Our target is a DUF3310 domain-containing protein from Pseudomonadota.

Target sequence: MTETNNGGPAFPSITEGEIAKWAGMTKIGPIAHPGMSLRDYFAGQALAGWLASFPPDCGVKAKQCAELAYELADAMIAAGKGGDA

Starting minibinder sequence: SMSLKEILKQLIPNALRLVKRTLGFSKKDLRLAKKEFKKAMKAFLKANKDKVGKPPSKDLLADFFVELFKAVVKVAKQ

The predicted pose of the binder on its target:
């Protein structure tokens, strides 16, 4: 079953909820941790930067740009393109 | 004033600068993105031949903006 992708904060290593789960306790879910997911962060950054560099009246195409921004975020996460390599 | 082709040509360096600064594209990916942006411009000019001799509307520029974004996504998936 597919679950929502509300993942933890950007660039997580180990959270309190994940530590508790590893130790045999489930007290705090990492998904419920406050913060923006890496996916949301990359998509938001890509969309904001892209629209700001071009005419601001792209609103007629806003849905397409939003969908493309999330595709880009997924590709960057999969390829590890968070910086110059 | 500037023609559609001249304006679109000027948008390509801006798009490359954006993907380098904000998305961290490698030199290889930037080269591929430049190639894809030029292909998108050529196809867009062909599809809009009746408008090439005029200054573009903001809506037409928004359409081209989407095509450039699609090119960025294509490169990122490679």

All the structures and outcomes here were computed, and none was measured at the bench.

The first mutant carried V66S, in the binder's third helix. The starting design had no reliable placement on the target, so V66 had no contacts to describe. The calculation disfavored the edit. The serine version could not be placed either, leaving no structural explanation, and the start remained the current lead.

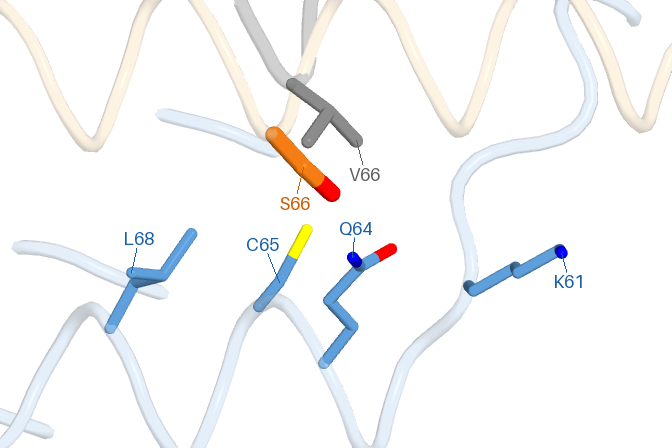
V66S is shown with target K61, Q64, C65 and L68, with the old side chain gray, the new one orange and the target blue. Each close-up shows one of several predicted models, with close polar atoms joined by dashes; the description keeps to bonds found in a majority of the models.

Next came L18F, in the first helix, where the leucine likewise had no assignable partners. This mutant was strongly favored and became the current lead. The binder now had a defined pose, with F18 against target A46, G49 and W50. Alanine and glycine leave room on a helix surface, and the ring probably filled that space beside the tryptophan.

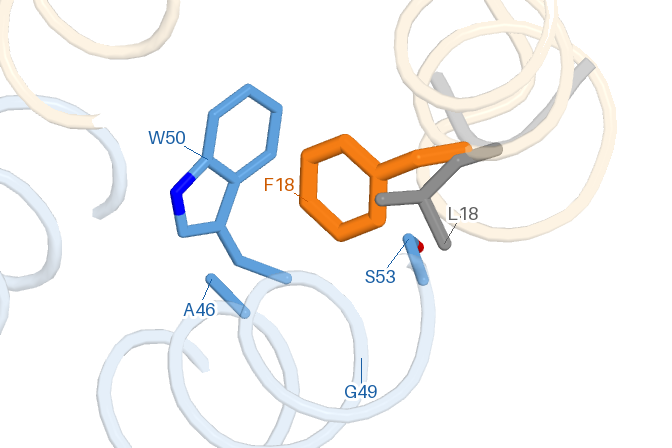
L18F is shown with target A46, G49, W50 and S53.

On that background, A62T enlarged a third-helix alanine that lay against target loop residues G59, V60 and K61. It was disfavored. Threonine kept those neighbors and hydrogen-bonded to the target's G59 backbone, but binder K58 lost its contacts, and binder D59 lost its salt bridge to target K61. The branched side chain may have nudged the loop away.

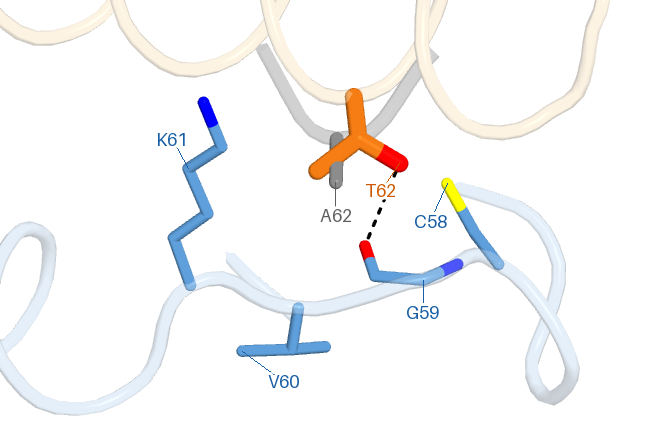
A62T appears beside target C58, G59, V60 and K61.

K58S replaced a lysine that rested on target D57 and shared a backbone hydrogen bond with target G59. The calculation was indifferent, and the current lead stayed. Serine only grazed target C58 and G59, suggesting that the lysine's contacts mattered little.

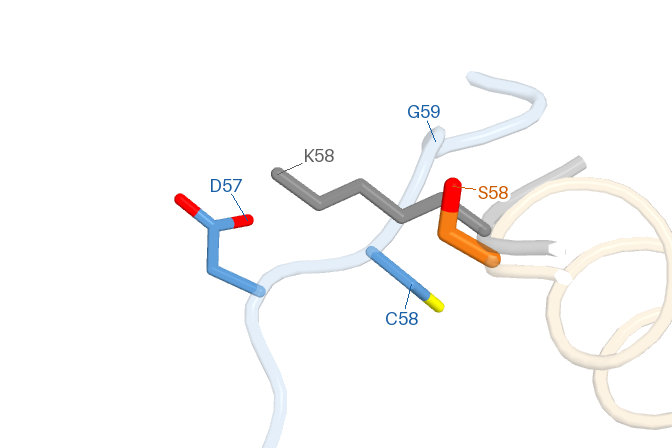
K58S is drawn with target D57, C58 and G59.

F69S changed a third-helix phenylalanine seated among target W50, C65, L68, A69 and L72. It was heavily disfavored. The binder could no longer be placed reliably, presumably because a small polar side chain could not anchor it in this hydrophobic patch.

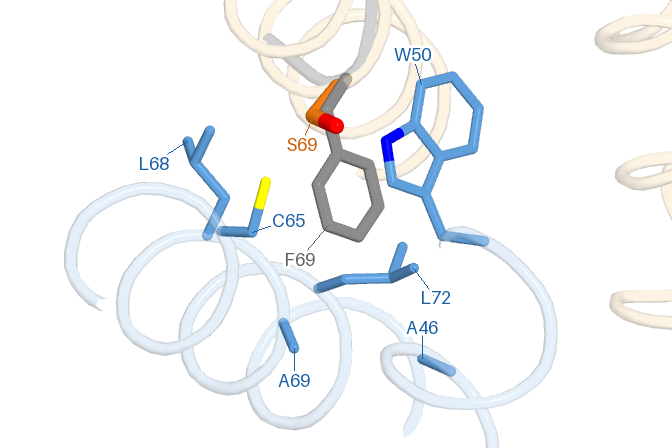
F69S, laid onto the earlier design's pose, is shown with target W50, C65, L68, A69 and L72.

Another mutant combined N14P, K58P and F65A. Binder N14 had touched target S53 and F54, hydrogen-bonding to the S53 backbone; K58 had met target D57 and G59; and F65 had leaned on target F54. The calculation favored the combination, making it the current lead. P14 retained contact with target S53, P58 the backbone bond to target G59, and A65 contact with target F54, while binder L11 gained target P55. Removing a bulky ring may have let the loop settle, although no edit can be credited alone.

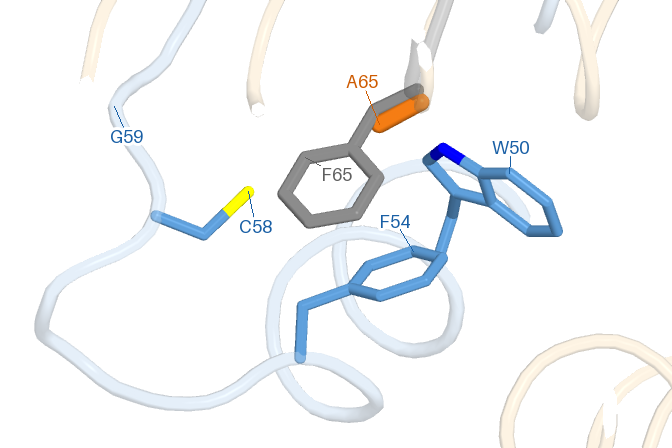
F65A appears with target W50, F54, C58 and G59.

From there came I7R, P14N and A65Q. Binder I7 had no lasting partner, P14 touched target S53, and A65 touched target F54. This set was favored too, and became the current lead. R7 formed a salt bridge with target D57, N14 recovered its bond to the target's S53 backbone, and Q65 reached target W50 and F54. Binder L11 and A62 also engaged target C58. Together, these gains apparently outweighed losing binder P58's backbone bond and a salt bridge from binder D29 to target K81.

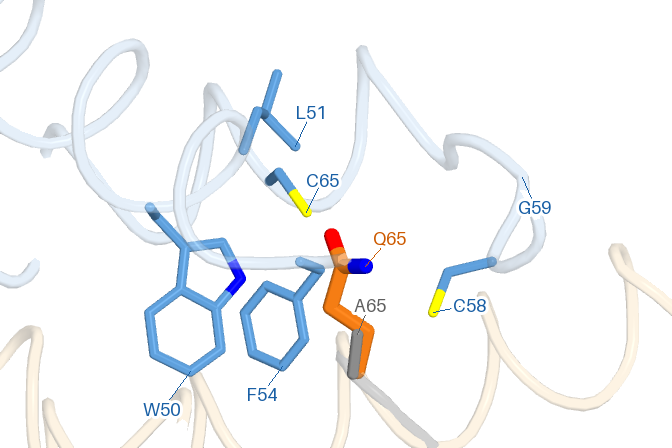
A65Q is shown among target W50, L51, F54, C58, G59 and C65.

L11Y, P58R and V66H followed. Binder L11 had nestled against target F54, P55 and C58, P58 had skimmed the same loop, and V66 had met target K61 and Q64. The mutant was strongly disfavored. Y11 kept its partners, R58 added hydrogen bonds to the loop backbone, and H66 contacted target Q64 and L68. However, binder D59 lost its salt bridge and A62 its backbone bond to target C58. The larger side chains may have disturbed the loop's fit.

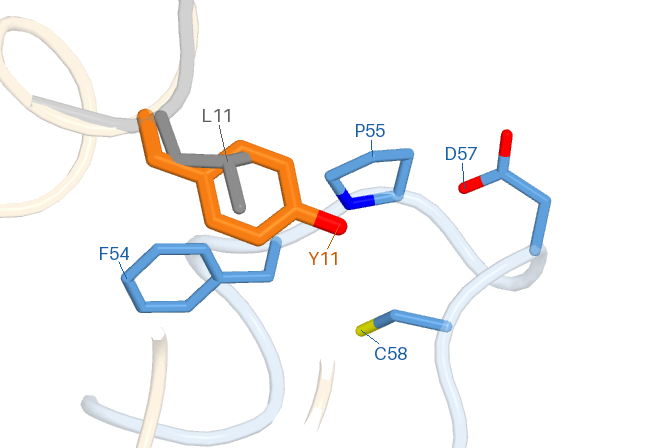
L11Y is drawn beside target F54, P55, D57 and C58.

A62D, L68T and F69M all altered the third helix, where A62 adjoined the target loop, L68 covered target W50 and F54, and F69 occupied the hydrophobic patch. The calculation disfavored them by a wide margin. D62 hydrogen-bonded to the loop backbone, but T68 scarcely reached its partners, M69 lost target C65, and binder Q65 and V72 came off target W50. Thinner hydrophobic packing and a charge pressed against the loop were both plausible costs.

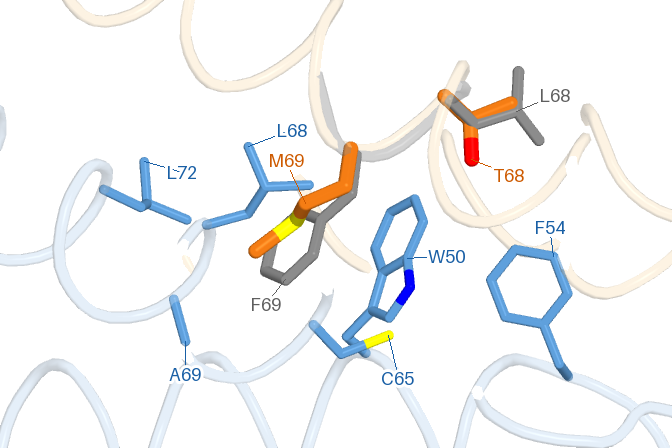
F69M and L68T appear with target W50, F54, C65, L68, A69 and L72.

Then came F18K, L23F and V73L. Binder F18 had covered target A46, G49 and W50; L23 had touched target L72; and V73 had touched target L68, E71 and L72. This mutant was sharply disfavored. K18 exchanged target A46 for S53, F23 added target A46 and W50, and L73 lost target L68. A charged, flexible lysine was probably a poor substitute for the ring, even with another phenylalanine nearby.

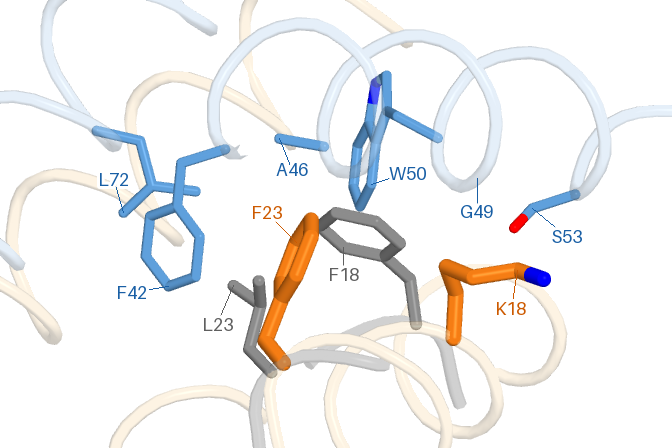
F18K and L23F are shown with target A46, G49, W50, S53 and L72.

L11V, Q65L and F69M changed the binder's leucine on the target loop, its glutamine on target W50 and F54, and its ring in the hydrophobic patch. The calculation had no clear preference, so the current lead stood. V11 touched only target F54, L65 met target F54 and C58, and M69 kept the whole patch except target L72. Methionine's long hydrophobic side chain seemed adequate, at least in this company.

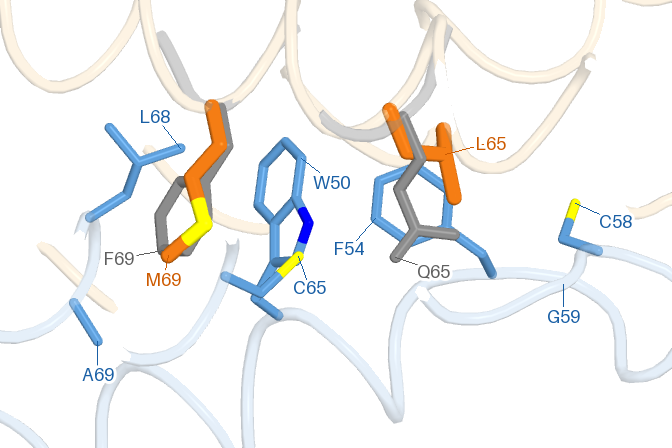
F69M and Q65L are drawn with target W50, F54, C58, C65, L68 and A69.

F18Q, P58F and A62S replaced the ring over target A46, G49 and W50, the proline skimming the target loop, and the alanine bonded to that loop. They were strongly disfavored. Q18 hydrogen-bonded to the target's G49 backbone but lost A46, F58 lay on target D57, and S62 bonded to target G59 while losing C58 and V60. New hydrogen bonds apparently could not repay the lost fit.

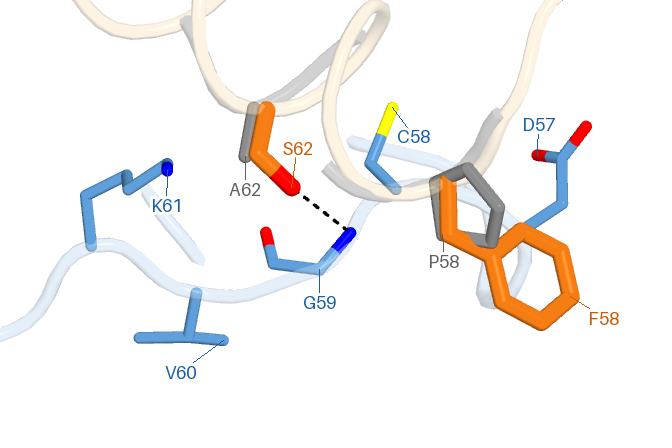
A62S and P58F appear beside target D57, C58, G59, V60 and K61.

F18K, D63E and V73I changed that same ring, an aspartate paired with target K61, and the valine on target L68, E71 and L72. The calculation heavily disfavored the set. K18 again missed target A46, E63 lost the salt bridge, and I73 kept its neighbors. Every mutant that removed binder F18 fared much worse, which pointed to the ring, though each carried other edits.

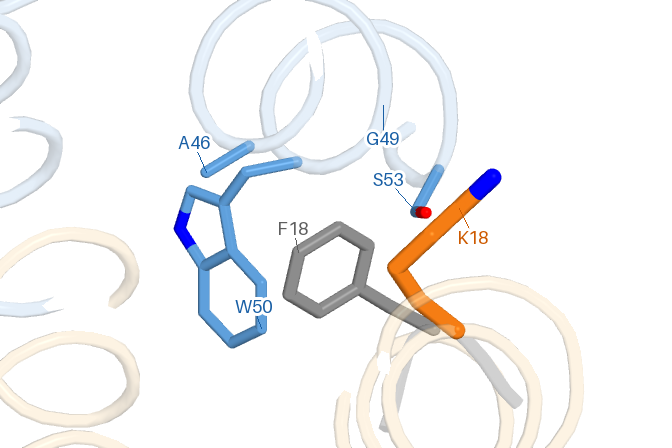
F18K is shown with target A46, G49, W50 and S53.

L11V, N14S and F69Y altered binder residues that contacted the target loop, target S53 and F54, and the hydrophobic patch, respectively. The mutant was greatly disfavored. V11 retained only target F54, S14 preserved its contacts, and Y69 kept the patch while adding a hydrogen bond to the target's A46 backbone. Binder Q65 lost target W50, and binder L68 lost target F54. Since L11V had been tolerated in another combination, one possibility is that accommodating the tyrosine hydroxyl shifted the helix.

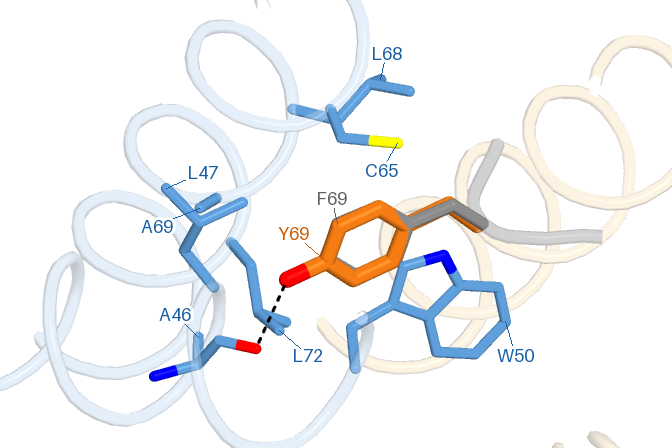
F69Y is drawn among target A46, W50, C65, L68, A69 and L72.

P13R, V19A and A47K involved positions in the first two helices with no persistent target contact. They were neither favored nor disfavored, and were not kept. The new residues also stayed clear of the target, which likely explained the result despite some contact shifts elsewhere.

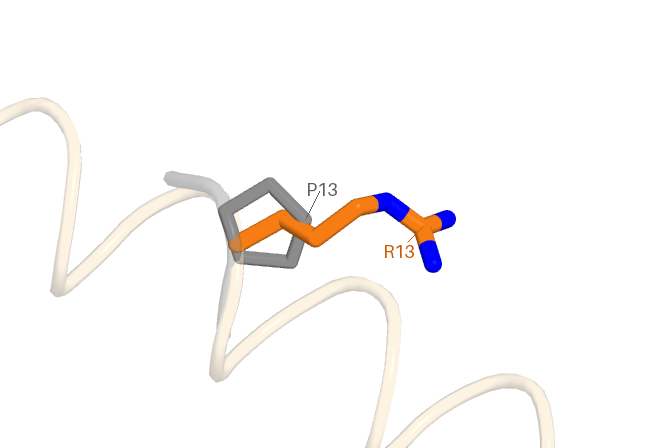
P13R is shown with no target residue near enough to draw.

D59Q, F69V and V72Y replaced an aspartate paired with target K61, the ring in the hydrophobic patch, and a valine on target W50 and L72. The calculation strongly disfavored them. Q59 merely brushed target K61, V69 reached only target W50 and L68, and Y72 lost target W50. An underfilled patch and a missing charge pair probably both contributed.

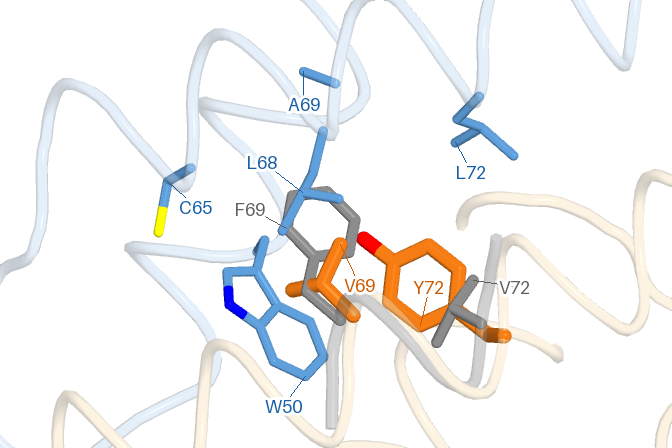
F69V and V72Y appear with target W50, C65, L68, A69 and L72.

The best design overall was therefore the seventh mutant, differing from the start by I7R, L18F, K58P and F65Q. It was strongly favored over the start and had a confidently predicted interface.

Final sequence: SMSLKERLKQLIPNALRFVKRTLGFSKKDLRLAKKEFKKAMKAFLKANKDKVGKPPSPDLLADFQVELFKAVVKVAKQ

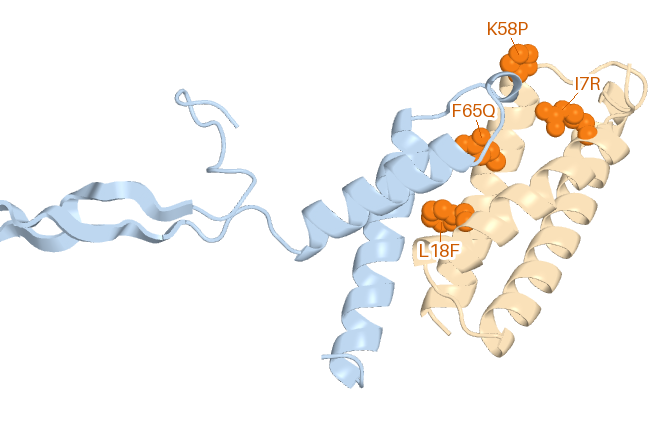
The whole final complex is shown with the target pale blue, the binder pale orange and the side chains that differ from the start as orange spheres.

So what does this target want? Above all, the predictions favor hydrophobic cover around target W50: phenylalanine at binder position 18, and phenylalanine at 69, where methionine was tolerated in one combination. Binder L11, L23, L68, V72 and V73 extend that packing. Along the target loop, they favor a small alanine at binder position 62, while 58 and 65 allow more variety. At the edges, the preferred design pairs binder R7 with target D57, binder D59 and D63 with target K61, binder K77 with target E71, and binder N14 with the target's S53 backbone.

The predictions argue against serine at binder position 69 and threonine at 62. On the weaker evidence of combined edits, they also discourage valine or tyrosine at 69, polar or charged residues at 18, and gaining a hydrogen bond at the expense of close packing.